The target is a KaiB domain-containing protein from Hyphomicrobiales, possibly just one domain of it: MSPSLDMNATGARCRLELYVAGDTLNSRRAAQNLKRLMEDLIEPVTVTTVDVLKEPKLAFEQGIFVTPSLIARDGERMSLVIGDLSDQELVVRSLEPLGLIANRRP

The starting binder is a 115-residue nanobody: EVQLVESGGGLVQAGESLRLSCAASGSVSSFGVVGWYRQPPGKQREGVAAINRYNYIKYAESVKGRFAISKANAKNTVYLQMNSLRPEDTAVYYCKVRYNGNEYWGQGTQVTVSS

Residues are numbered sequentially along each chain, not by an antibody scheme, and belong to the binder unless marked as the target's. All structures and binding effects here are model predictions, and experiments might show otherwise.

The site centres on target residues M38 to E43, where a helix runs into a loop, presenting acidic E39, D40 and E43 around hydrophobic I42. Nearby are a second target helix carrying V92 and the C-terminal tail, I101 to P106. At the start, CDR1 and CDR3 hydrogen-bond to target E39, while CDR2 stretches from the acidic segment toward the tail.

## Mutant 1: Y56D

Y56, in CDR2, lies against target V92, E96 and I101. With aspartate there, the model finds binding about as likely as before, so the starting design stays. The pose shifts, and D56 touches target A102 and forms a salt bridge with target R104, perhaps offsetting the loss of the ring's packing.

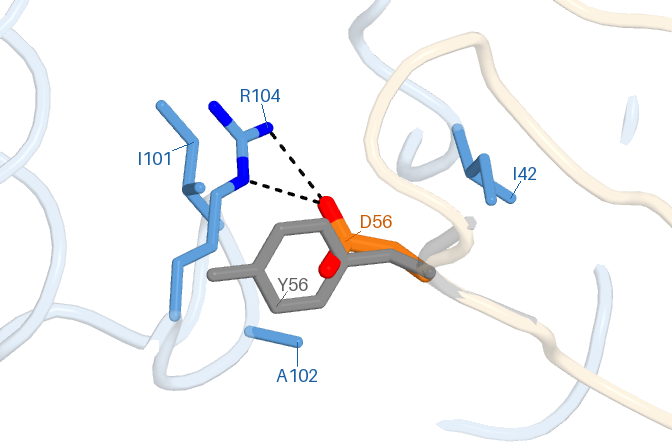
Y56D near target A102 and R104, with the old binder overlaid on the new pose; in close-ups, old side chains are gray, new ones orange and target residues blue. The close-ups each come from a single predicted structure, whose polar contacts are dashed; the text follows the consensus of the predictions, so the two can differ.

## Mutant 2: Y56N

The same tyrosine, resting on target V92, E96 and I101, now becomes asparagine. This mutant is more likely to bind, by the model, and becomes the best design so far. In a shifted pose, N56 hydrogen-bonds to the backbone of target A102, and Y54 gains target I101 and N103. Unlike aspartate, the amide can donate a hydrogen bond, which may explain why two side chains of similar size fare differently.

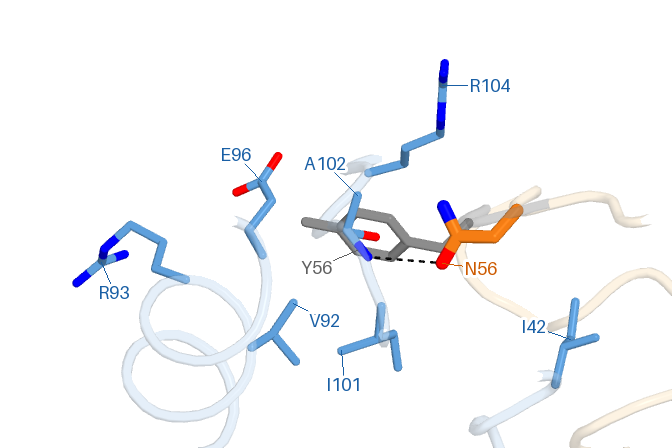
Y56N among target V92, E96, I101 and A102.

## Mutant 3: I57L/R98K

I57, in CDR2, only grazes target I42. R98, in CDR3, hydrogen-bonds to the backbone of target M38 and L41 and leans on E39. The predicted likelihood of binding falls sharply, and the pair is dropped. L57 reaches target R105, but K98 keeps only the bond to L41, and the pose moves. Lysine may be unable to span two carbonyls as arginine can, though either substitution could be responsible.

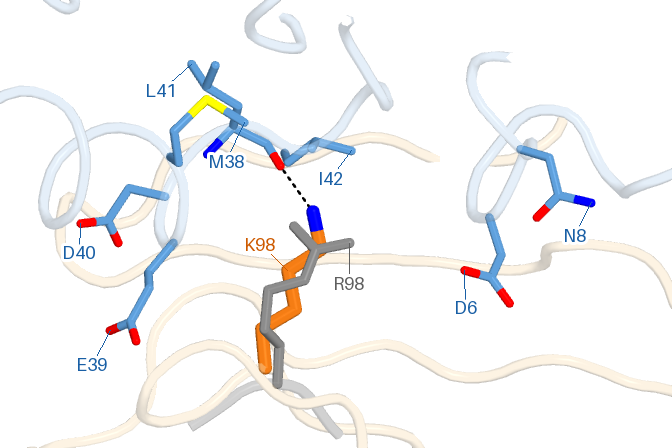
R98K beside target M38, E39 and L41.

## Mutant 4: I51V/Y54W

Both positions are in CDR2, where I51 brushes target I42 and Y54 nestles among target D40, V92, I101 and N103. The model rates this mutant much less likely to bind. W54 touches target L37, D40 and V92 but leaves the tail, and A50 loses target I42. The larger ring may fit poorly, although V51 could contribute.

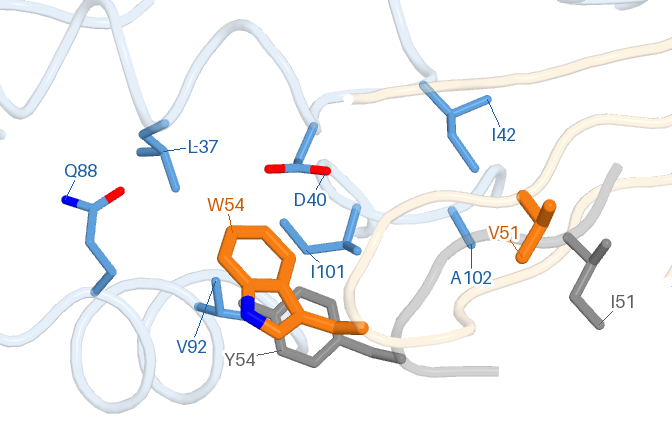
Y54W and I51V with target L37, D40, I42 and V92.

## Mutant 5: R53H

R53, in CDR2, engages target D40 through packing, a backbone hydrogen bond and a salt bridge. Histidine makes predicted binding less likely, so arginine stays. The pose shifts, and H53 retains everything but the salt bridge. A shorter, mostly neutral side chain probably suits this acidic patch less well.

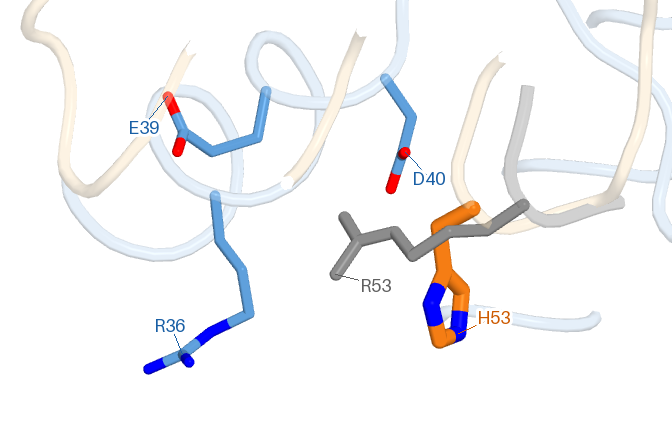
R53H near target R36, E39 and D40.

## Mutant 6: G32R/Y54P

G32, in CDR1, makes slight contact with target E39 and D40, while Y54 sits between target D40, V92 and the tail. By the model, the mutant is far less likely to bind. It has no reliable pose from which to read contacts. Proline removes the ring and constrains the loop, and arginine adds bulk near the interface; either might do harm.

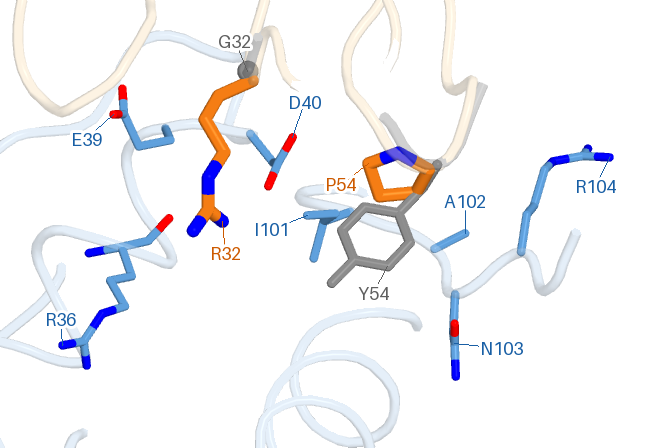
Y54P and G32R overlaid on the earlier design's pose, near target E39, D40 and I101.

## Mutant 7: R53K/R98L

R53 pairs with target D40, and R98 holds the backbone of target M38 and L41. Replacing both leaves binding much less likely in the prediction. The model cannot place the mutant with confidence. Lysine preserves a charge, whereas leucine's side chain cannot hydrogen-bond, making R98L the more obvious suspect, though the two are not separated.

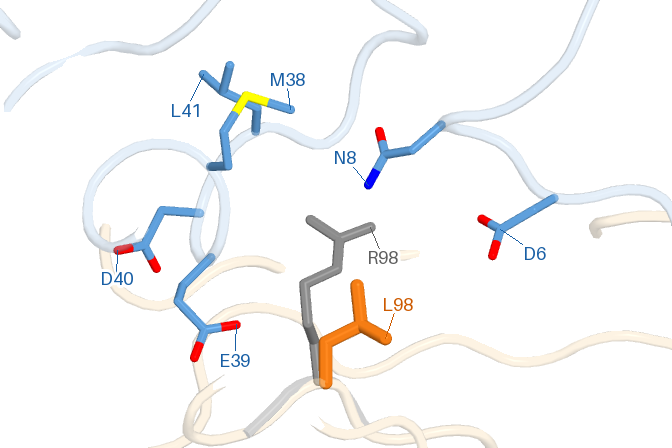
R98L overlaid on the earlier design's pose, by target M38, E39 and L41.

## Mutant 8: N52I/K58F

In CDR2, N52 hydrogen-bonds to the backbone of target D40, and K58 forms a salt bridge with target E43; both touch target I42. The modelled chance of binding drops steeply, and no dependable complex emerges. Although I42 is hydrophobic, its surroundings are polar, and these side chains can replace neither the hydrogen bond nor the charge pair.

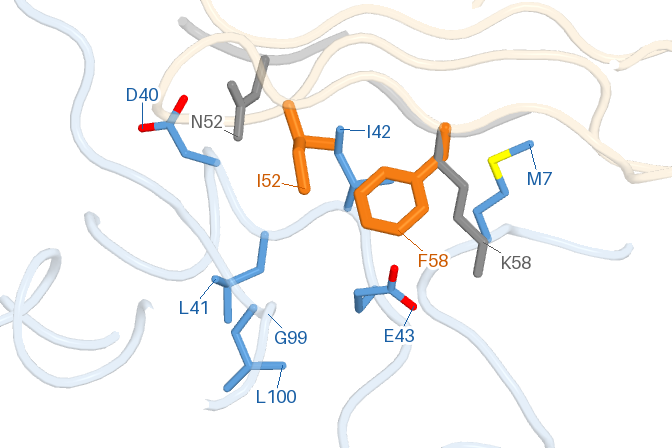
K58F and N52I overlaid on the earlier design's pose, around target D40, I42 and E43.

## Mutant 9: N55W/N100R

N55, in CDR2, just reaches target R104, and N100, in CDR3, bonds to target E39 through its backbone. The model judges this mutant far more likely to bind, and both substitutions join the best design so far.

W55 lies against target R104, R105 and P106, while R100 keeps the existing backbone bond. Y54 gains packing and a backbone hydrogen bond with target R105, and R53 adds a salt bridge to target E39. Tryptophan's broad face suits arginine and proline and may steady the tail, but this pair alone cannot assign credit.

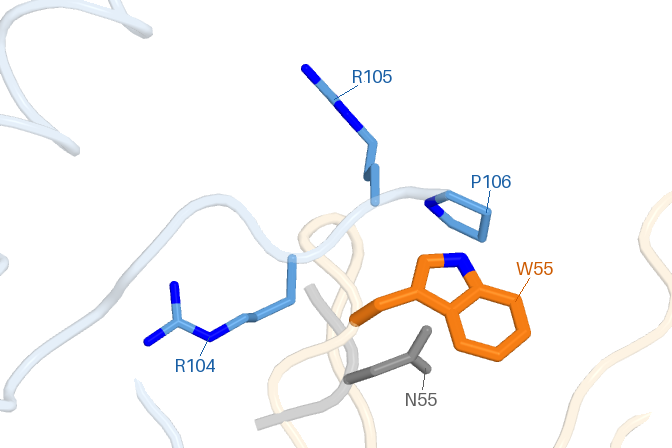
N55W alongside target R104, R105 and P106.

## Mutant 10: V33I

V33, in CDR1, touches target D40 and I42 and shares a backbone hydrogen bond with target E39. Isoleucine is less likely to bind, by the model, and is not kept. I33 still packs here but loses that bond, and R98 loses its bond to target L41. The extra carbon may crowd a snug position.

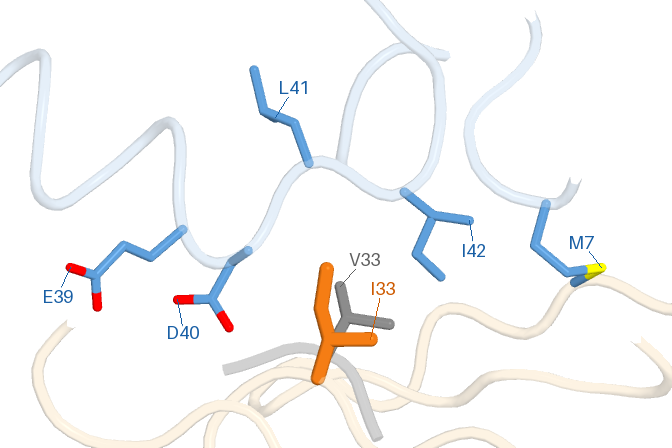
V33I next to target E39, D40, L41 and I42.

## Mutant 11: W55V/N56S

W55 covers target R104 to P106, and N56 bonds to the backbone of target A102. With the smaller pair, predicted binding becomes far less likely. The pose is too uncertain to interpret, but shrinking both residues plausibly loosens two holds on the tail at once.

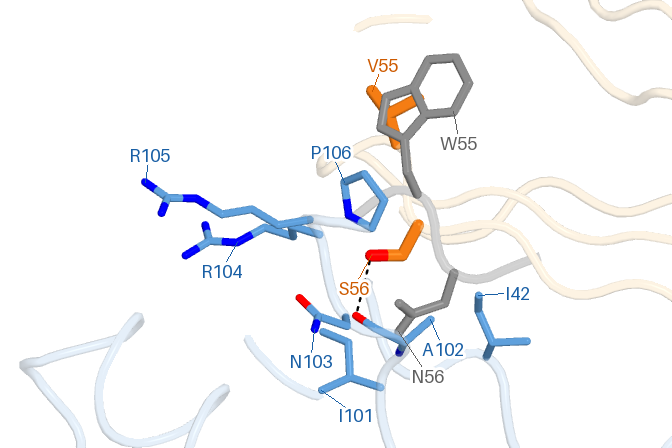
N56S and W55V along the target tail, I101 to P106.

## Mutant 12: R53Q

R53 now forms salt bridges with both target E39 and D40. The model makes the glutamine mutant much less likely to bind and finds no convincing placement for it. Glutamine is long and polar but uncharged, so, as with histidine, the missing positive charge is a likely cause.

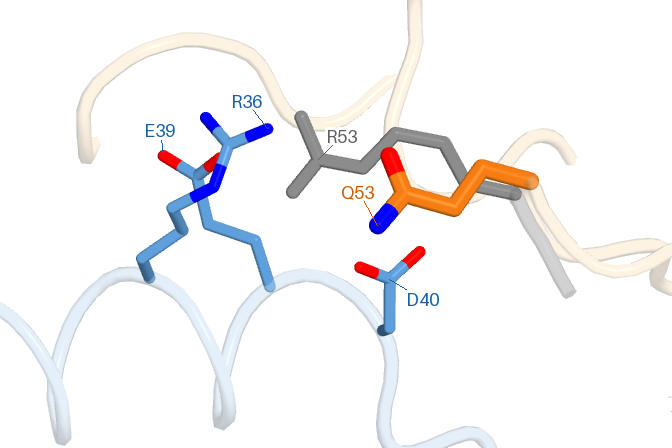
R53Q overlaid on the earlier design's pose, near target E39 and D40.

## Mutant 13: R100A

R100 contacts target E39 through its backbone. Trimming it to alanine leaves the modelled likelihood of binding essentially unchanged, and R100 is retained. A100 makes the same bond, so the arginine side chain appears dispensable. This points to W55 as the main source of the gain in mutant 9.

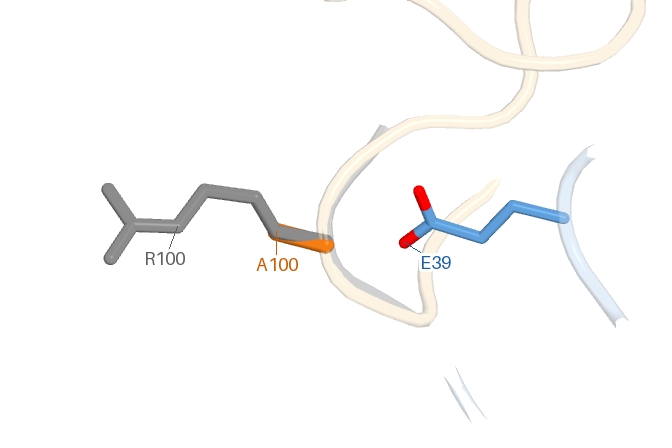
R100A beside target E39.

## Mutant 14: N56F

N56 touches target A102 and bonds to its backbone. Phenylalanine leaves the design far less likely to bind, according to the model. F56 packs widely, on target V92, R93, E96, I101 and R104, but the A102 bond disappears. In the shifted pose, Y54 loses target I101, N103 and a backbone bond to R104. The new packing apparently cannot make up for disturbing the tail.

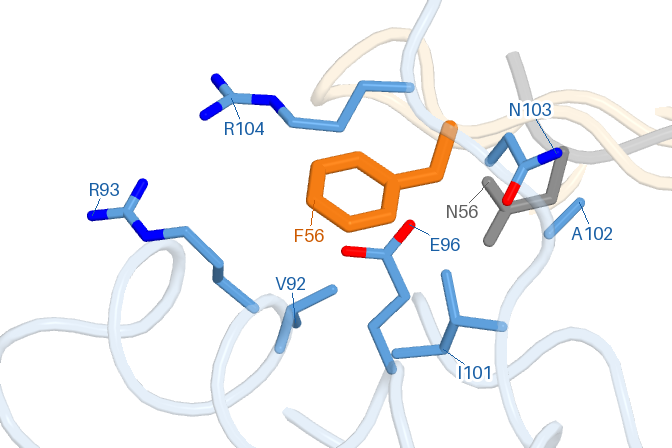
N56F among target V92, R93, E96, I101 and R104.

## Mutant 15: G32N

G32 sits at the edge of contact with target E39 and D40. Asparagine makes binding neither more nor less likely, by the model, so glycine stays. N32 packs on target E39 and hydrogen-bonds to D40, but V33's backbone bond and R53's salt bridge to E39 are lost. The gains and losses may simply cancel.

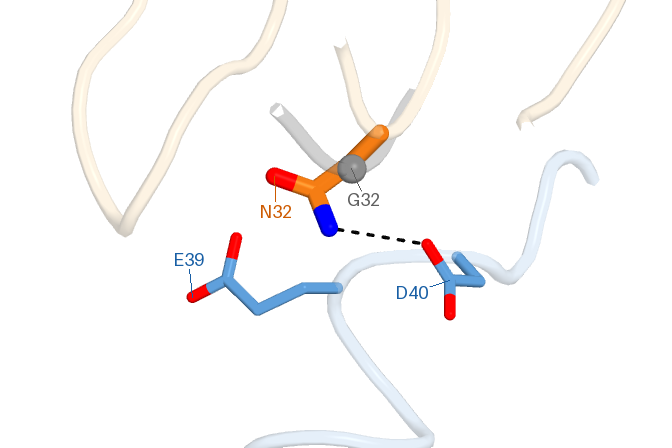
G32N with target E39 and D40.

## Mutant 16: Y54F

Y54 contacts target D40, V92, I101, N103 and R105, and its backbone pairs with target R104 and R105. The prediction hardly moves, and tyrosine remains. F54 preserves all these contacts and adds target Q88, suggesting that the ring and backbone matter more than the hydroxyl.

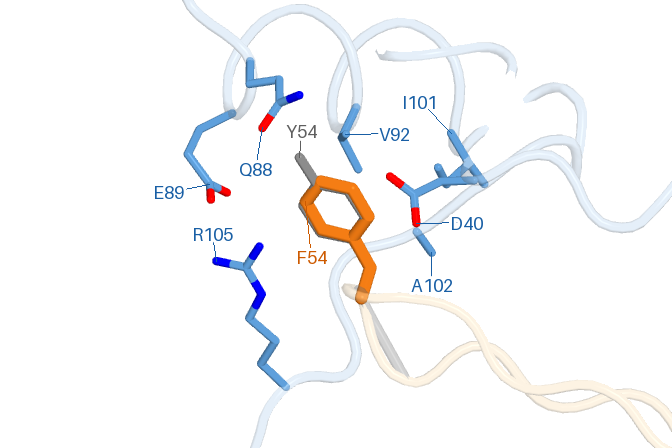
Y54F among target D40, Q88, V92, I101 and R105.

## Mutant 17: N56M

Flexible methionine replaces the asparagine that bonds to target A102. The model finds binding much less likely. M56 turns to target R93, E96 and I101, the pose shifts, and Y54 loses the same tail contacts as with F56. The trouble therefore seems to extend beyond rigid rings to other large nonpolar side chains.

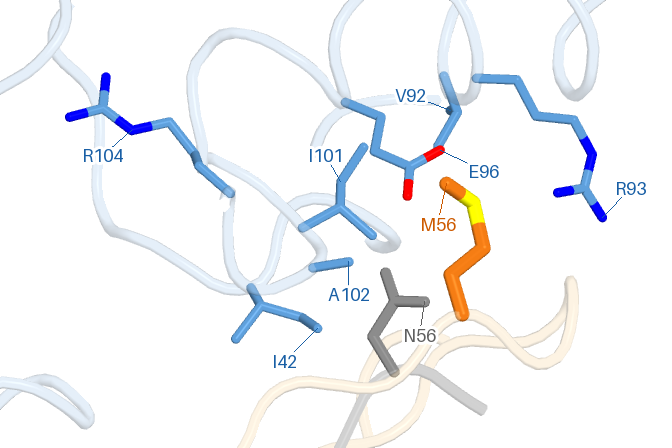
N56M near target R93, E96, I101 and A102.

## Mutant 18: W55G/N56Y

W55 rests on target R104 to P106, and N56 holds target A102. This mutant is far less likely to bind, by the model. G55 makes no lasting contact, Y56 returns to target V92, E96 and I101, and Y54 slips off I101 and N103. Both substitutions probably cost something, given the earlier results at these positions.

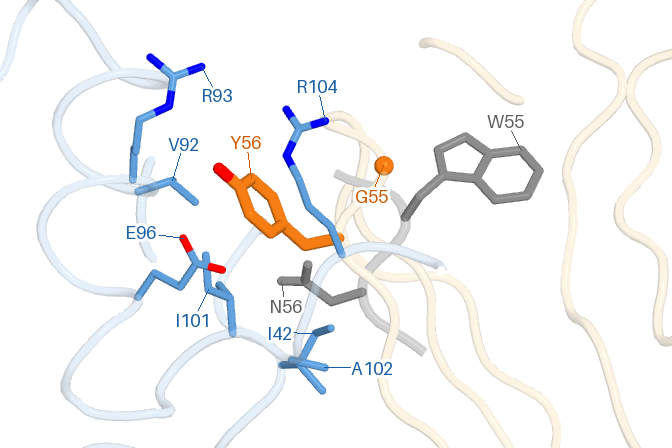
N56Y and W55G with target V92, E96, I101 and R104.

## Mutant 19: N56D/I57F

N56 bonds to the backbone of target A102, while I57 lightly touches target I42. Predicted binding is again much less likely, with no trustworthy pose. Aspartate cannot donate the amide's hydrogen bond, but it was no worse than tyrosine in mutant 1, so the added bulk of F57 may share the blame.

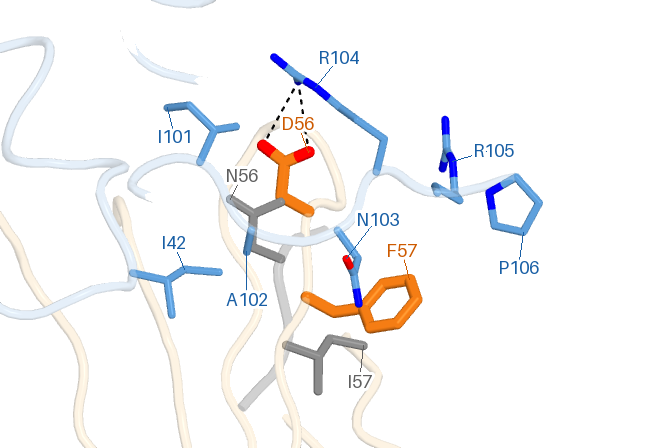
N56D and I57F overlaid on the earlier design's pose, near target I42, A102 and R104.

## What this target wants

The best design overall is mutant 9, carrying N55W/Y56N/N100R relative to the start: EVQLVESGGGLVQAGESLRLSCAASGSVSSFGVVGWYRQPPGKQREGVAAINRYWNIKYAESVKGRFAISKANAKNTVYLQMNSLRPEDTAVYYCKVRYRGNEYWGQGTQVTVSS

The model finds it far more likely to bind than the starting nanobody and is confident in its interface.

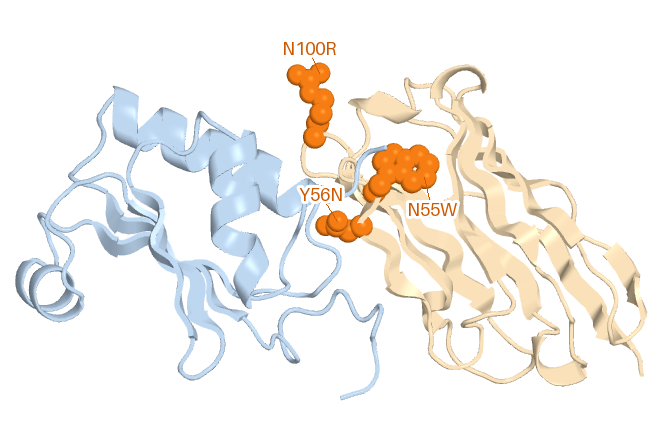
The whole final complex, with the target pale blue, the binder pale orange and side chains that differ from the start as orange spheres.

The predictions favor a binder that holds both the target's acidic segment and its tail. On the acidic side, they favor arginine at 53 for target E39 and D40, and valine over isoleucine at 33. R98 and N52 bond to the target backbone and K58 pairs with target E43; these look worth keeping, though they were only changed alongside other residues. Position 100 works through its backbone and tolerates very different side chains.

At the tail, the predictions favor tyrosine or phenylalanine at 54, tryptophan at 55 against target R104 to P106, and asparagine at 56 to bond with the backbone of target A102. They disfavor removing the charge at 53, placing large hydrophobic residues at 56, and shrinking 55 and altering 56 together. Extra packing is a poor trade, in these predictions, when it displaces backbone hydrogen bonds or pulls Y54 away from the tail.